Designing a minibinder against bacterial aspartate 1-decarboxylase

The target is bacterial aspartate 1-decarboxylase.

Target sequence: MLRQFLMAKIHGGTVTRCDLNYEGSCGLGEELLQASGIRPLEKVLVLNVSTGNRLETYAIRSATRGEIALNGAAARYASPGDKVIIIAFAILSDSEIATHRARILILNDRNQIKSAKLQRVSAR

Starting binder sequence: HPPETDEQVEALLERLVAELAEAARGGGDVKAVIRRIIEELRQANRGDMDLVAEHIEGLLNAGLEDEQLVQFVLNILRDEAQYAAEDIAQ

All structures and binding outcomes here are computed predictions, not laboratory measurements.

Problem. Tyr83, in the binder's fourth helix, packs against target Arg120. Rate Tyr83Asn for its predicted effect on binding.

Solution. Beneficial, most likely. Asn83 keeps the packing and adds a hydrogen bond to Arg120, whose guanidinium group probably suits a compact amide. Binder Glu86 gains a salt bridge to Arg120 as Glu80 loses one, and binder His55 gains a hydrogen bond to the backbone of target Ala35. This design becomes the parent for what follows.

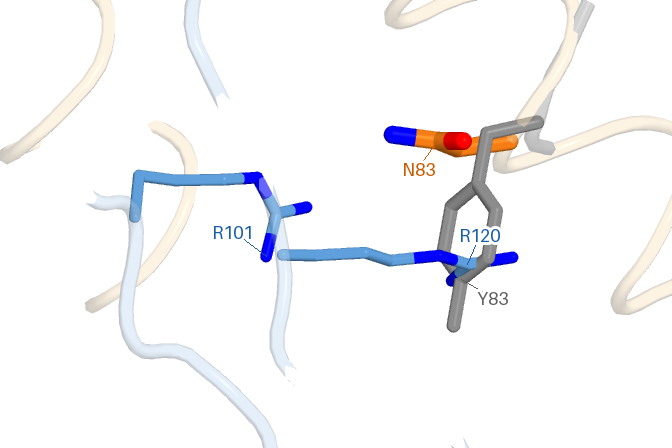
Tyr83Asn with target Arg101 and Arg120, showing the old side chain in gray, the new in orange and target residues in blue. Dashes in these pictures mark polar contacts in a single prediction; the discussion ignores those that don't recur across predictions.

Problem. Binder Ala62, at the end of the third helix, rests on target Glu31 and hydrogen-bonds through its backbone to target Arg65. Is the Ala62Glu design predicted to bind more strongly or more weakly than the parent?

Solution. Much more weakly. Glu62 keeps those contacts, reaches target Ile113 and forms a salt bridge with Arg65. However, binder Asn61 leaves target Gln34, and binder Gly63 loses its backbone hydrogen bond to Arg65. The longer side chain seems to unsettle its neighbours, at a cost the salt bridge cannot repay.

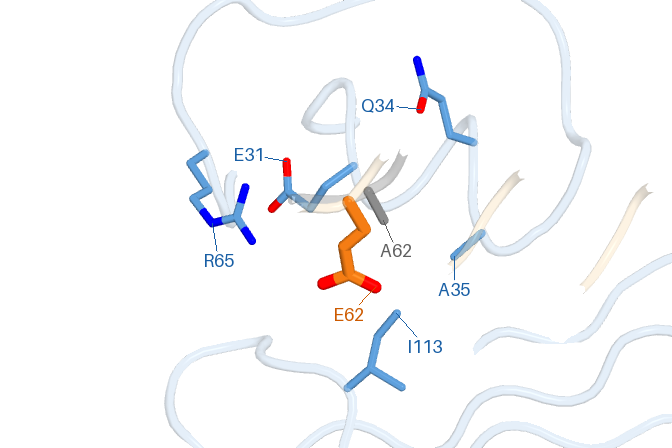
Ala62Glu with target Glu31, Gln34, Ala35, Arg65 and Ile113.

Problem. Phe72, in the binder's fourth helix, lies across target Ile113, Lys114, Ser115 and Ala116. Is complex formation expected to be favoured or disfavoured by Phe72Val?

Solution. Disfavoured. Val72 reaches only Ala116. Binder Leu64 now touches Ile113, but binder Leu51 loses target Arg101. Valine is probably too small to cover the stretch that the flat ring buried.

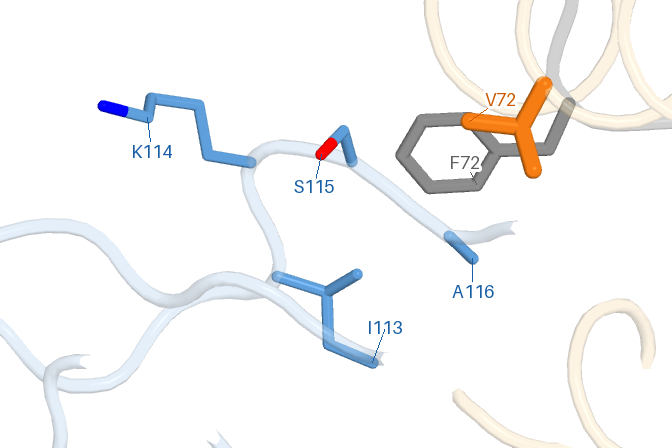
Phe72Val with target Ile113, Lys114, Ser115 and Ala116.

Problem. Leu51, in the binder's third helix, packs against target loop residues His100 and Arg101. How does Leu51Glu rate in predicted binding?

Solution. Neutral, most likely. Glu51 touches Arg101 without forming a salt bridge and gives up His100, while binder Ile76 picks up target Leu118. The position apparently does not depend on a hydrophobic side chain. The parent is unchanged.

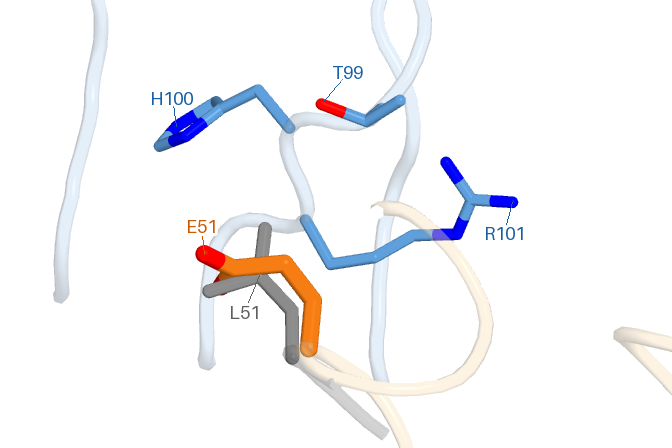
Leu51Glu with target Thr99, His100 and Arg101.

Problem. Asn61, late in the binder's third helix, leans on target Gln34. Is Asn61Gln a stronger or weaker binder than the parent in the prediction?

Solution. Neither; it is about on par. The longer amide touches the same Gln34 and finds no new partner, so Asn61 stays.

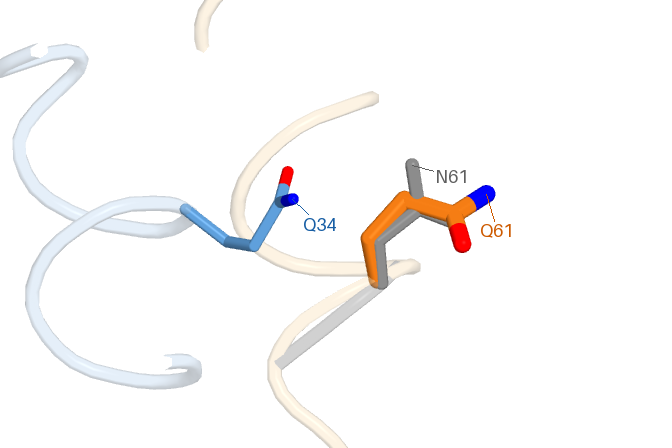
Asn61Gln with target Gln34.

Problem. Asn61Ser shortens that same binder side chain beside target Gln34. Does it favour or disfavour the modelled complex?

Solution. Neither; formation is essentially unaffected. Serine still touches Gln34, suggesting that this contact does not require an amide. The parent stands.

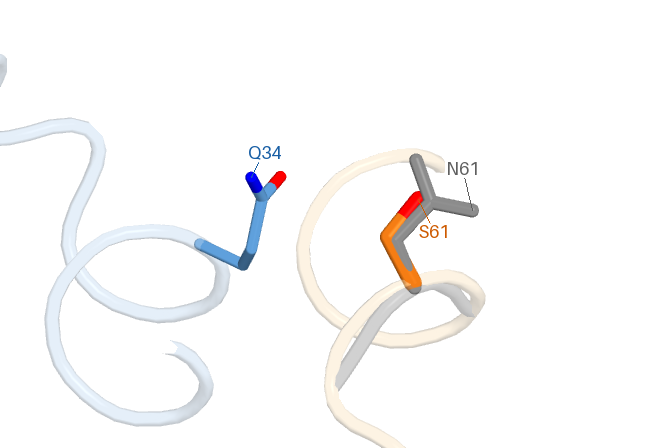
Asn61Ser with target Gln34.

Problem. Gly63, in the loop between the binder's third and fourth helices, makes a backbone hydrogen bond to target Arg65. Rate the predicted effect of Gly63His on binding.

Solution. Very harmful, most likely. The binder takes a different pose, in which His63 has no lasting contact with the target. Glycine can adopt backbone angles that strain other residues, and this turn may need that freedom to meet Arg65.

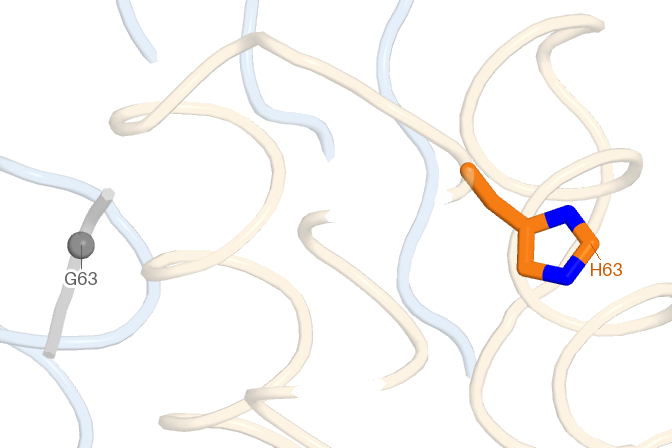
Gly63His, with the old binder laid onto the new pose and no target residue near enough to draw.

Problem. His55, midway along the binder's third helix, packs against target Arg103 and Leu118 and hydrogen-bonds to the backbone of target Ala35. Should His55Phe be expected to bind more strongly or more weakly than the parent?

Solution. More strongly. Phe55 gives up the hydrogen bond but keeps Arg103 and Leu118, and extends onto Leu105, Ala116 and Lys117 in the target's strands. A nonpolar ring probably suits this leucine-lined patch better than a polar imidazole, even though binder Glu54 loses its salt bridge to Arg103. This design is the new parent.

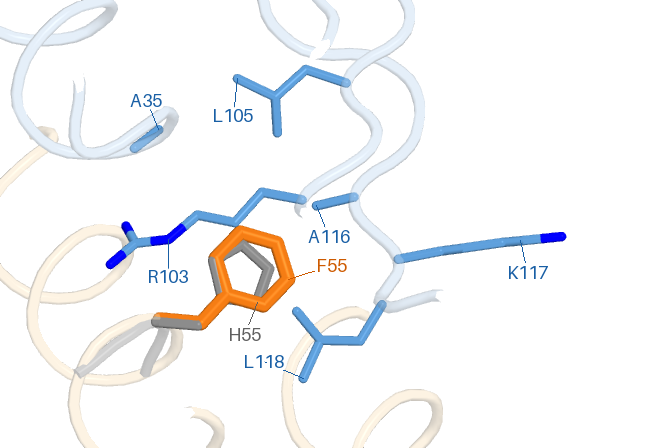
His55Phe with target Ala35, Arg103, Leu105, Ala116, Lys117 and Leu118.

Problem. Binder Phe55 now sits among target Arg103, Leu105, Ala116, Lys117 and Leu118. Is complex formation predicted to be favoured or disfavoured by Phe55Tyr?

Solution. Disfavoured. Tyrosine keeps the packing and adds hydrogen bonds to the backbone of target Ile104 and Lys117, and the salt bridge from binder Glu54 to Arg103 returns. The contacts alone do not explain the decline. As with histidine, burying a polar group here may cost more than its hydrogen bonding repays.

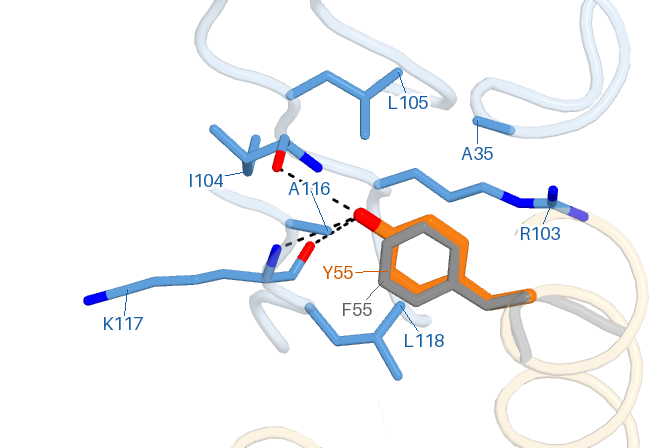
Phe55Tyr with target Ala35, Arg103, Ile104, Leu105, Ala116, Lys117 and Leu118.

Problem. In the parent, binder Asn83 packs against target Arg120 and hydrogen-bonds to it through both side chain and backbone. Rate Asn83Glu as a change to predicted binding.

Solution. Very harmful, most likely. An acid beside arginine looks attractive, but the binder no longer settles into a reliable pose, so there are no contacts to interpret. Binder Glu80, Glu86 and Asp87 are already nearby, and another charge may be too much. Asparagine's advantage over both glutamate and tyrosine suggests a preference for a short, neutral, polar side chain.

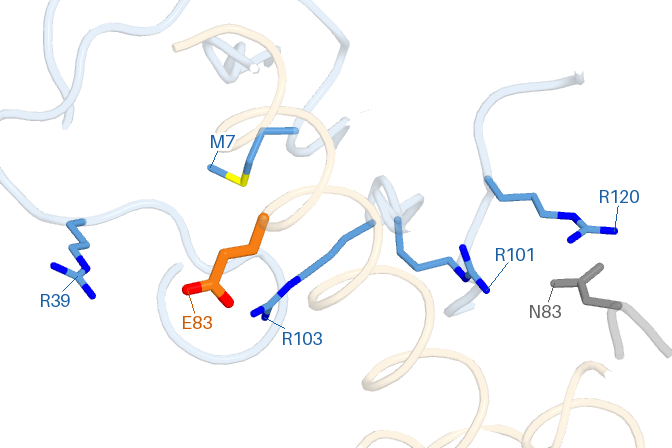
Asn83Glu laid onto the earlier design's pose, with target Met7, Arg39, Arg101, Arg103 and Arg120.

Problem. Binder Ala62 still touches target Glu31 and holds target Arg65 through its backbone. Is the Ala62Lys design computed to be a stronger or weaker binder than the parent?

Solution. Weaker. Lys62 packs against Glu31 and target Gln34 but forms no salt bridge and loses the hydrogen bond to Arg65. Binder Asn61 again leaves Gln34, although binder Glu54 regains target Arg103. Long side chains of either charge fare worse than alanine, which points to size as the likely difficulty.

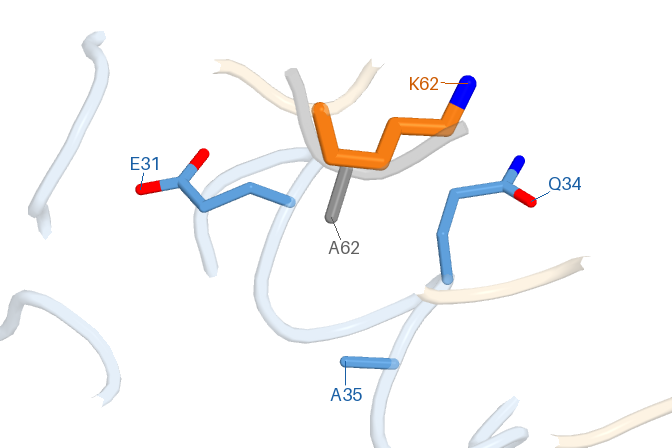
Ala62Lys with target Glu31, Gln34 and Ala35.

Problem. Leu51Tyr puts an aromatic ring where the binder's leucine meets target His100 and Arg101. Is the predicted complex favoured or disfavoured?

Solution. Neither; it is about as favourable as before. Tyr51 keeps both contacts, adds target Thr99 and hydrogen-bonds to His100. With leucine, glutamate and tyrosine all comparable, this position probably contributes little that is specific. Leu51 stays.

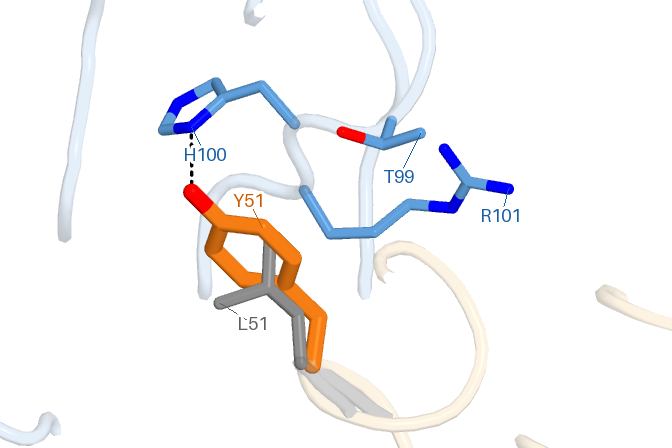
Leu51Tyr with target Thr99, His100 and Arg101.

Problem. Glu39, in the binder's second helix, has no persistent contact with the target. Rate Glu39Ala for its expected effect on binding.

Solution. Neutral, most likely. Ala39 is also clear of the target, and both residues suit a helix, so little change is unsurprising. The substitution is not carried forward.

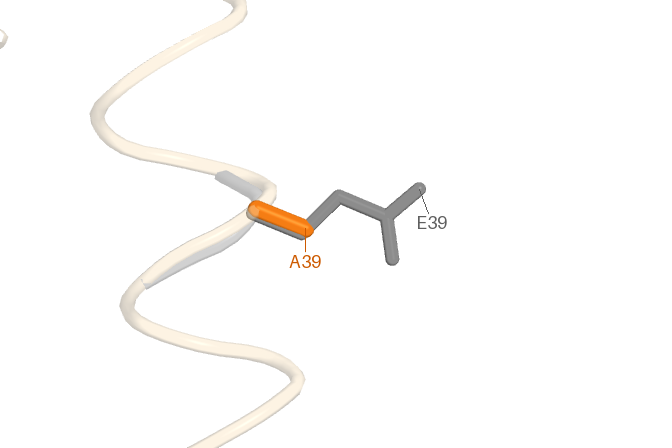
Glu39Ala, with no target residue near enough to draw.

Problem. Asp48, early in the binder's third helix, touches target Thr99 and forms a salt bridge with target Arg101. Is Asp48Gln predicted to bind more strongly or more weakly than the parent?

Solution. Neither; the two are about level. Gln48 packs against both residues without the salt bridge. Binder Glu80 no longer packs against Arg101, and binder Asn83 loses its backbone hydrogen bond to target Arg120. The Asp48 salt bridge seems dispensable, perhaps because water competes for these charges. The parent remains.

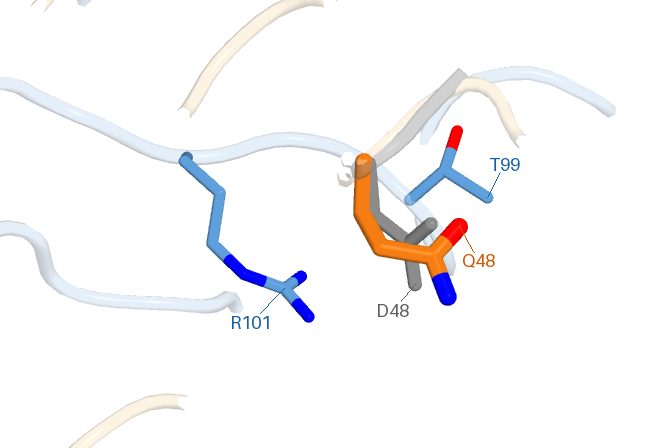
Asp48Gln with target Thr99 and Arg101.

Problem. Gly58, in the binder's third helix, only grazes target Gln34 and Ala35. Would Gly58Ser be expected to favour or disfavour complex formation?

Solution. It disfavours it. Ser58 hydrogen-bonds to the backbone of Gln34 and to target Arg103, and binder Glu54 regains its salt bridge to Arg103. Yet binder Leu51 loses target Arg101, binder Asn61 loses Gln34, and binder Ala62 loses its hydrogen bond to target Arg65. Losses so spread out suggest that even a small side chain nudges the helix out of place.

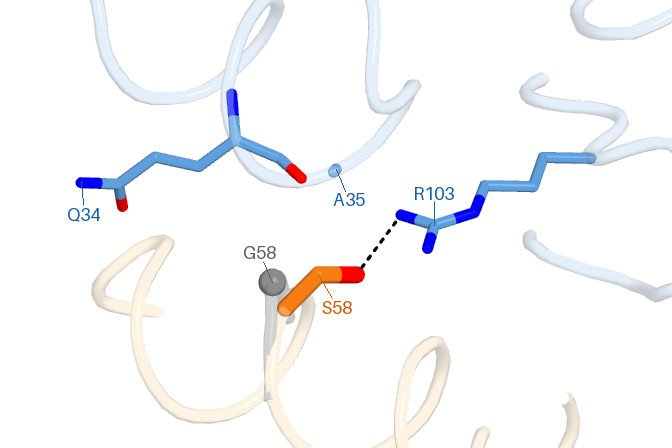
Gly58Ser with target Gln34, Ala35 and Arg103.

Problem. Asn61Leu makes the binder's contact with target Gln34 nonpolar. How does it rate in predicted binding?

Solution. Neutral, most likely. Leu61 packs against Gln34 as asparagine, glutamine and serine do, so the position appears indifferent to polarity. Binder Asn83 loses its backbone hydrogen bond to target Arg120 at no evident cost. The parent is kept.

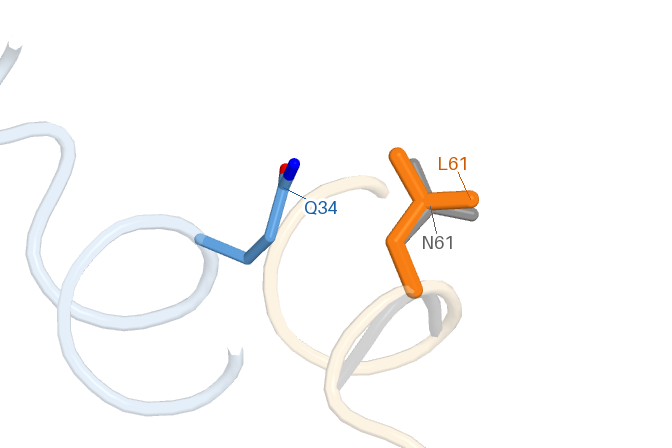
Asn61Leu with target Gln34.

The best design overall is His55Phe/Tyr83Asn, which is predicted to bind far better than the starting binder, with a confidently modelled interface.

Final binder sequence: HPPETDEQVEALLERLVAELAEAARGGGDVKAVIRRIIEELRQANRGDMDLVAEFIEGLLNAGLEDEQLVQFVLNILRDEAQNAAEDIAQ

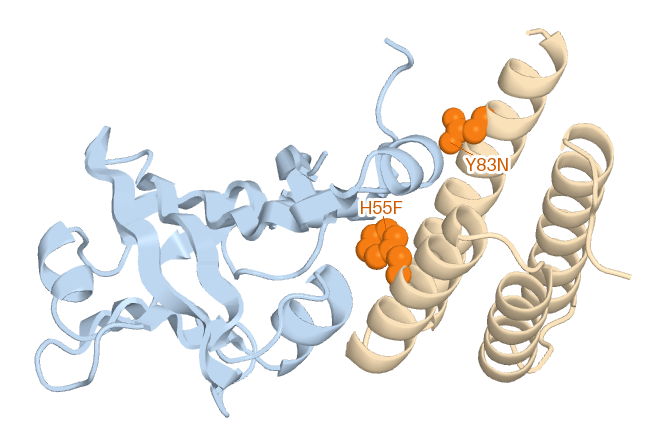
The whole final complex, with the target in pale blue, the binder in pale orange and the side chains that differ from the start as orange spheres.

For this target, the predictions favour a binder whose third and fourth helices present two phenylalanines: Phe55 in the patch around target Leu105, Ala116 and Leu118, and Phe72 across target Ile113 to Ala116. Target Arg120 is best met by a short neutral amide at binder position 83, with Glu86 and Asp87 supplying salt bridges. Near target Glu31, Gln34 and Arg65, the predictions favour keeping binder Gly58, Ala62 and Gly63 small, which preserves the backbone hydrogen bonds to Arg65. Binder positions 39, 48, 51 and 61 tolerate the substitutions tried.

The predictions argue against a polar ring at binder position 55, a small residue at 72, glutamate at 83 and added bulk at 58, 62 or 63. A new hydrogen bond or salt bridge does not ensure better predicted binding, especially when it buries a polar group or displaces neighbouring contacts.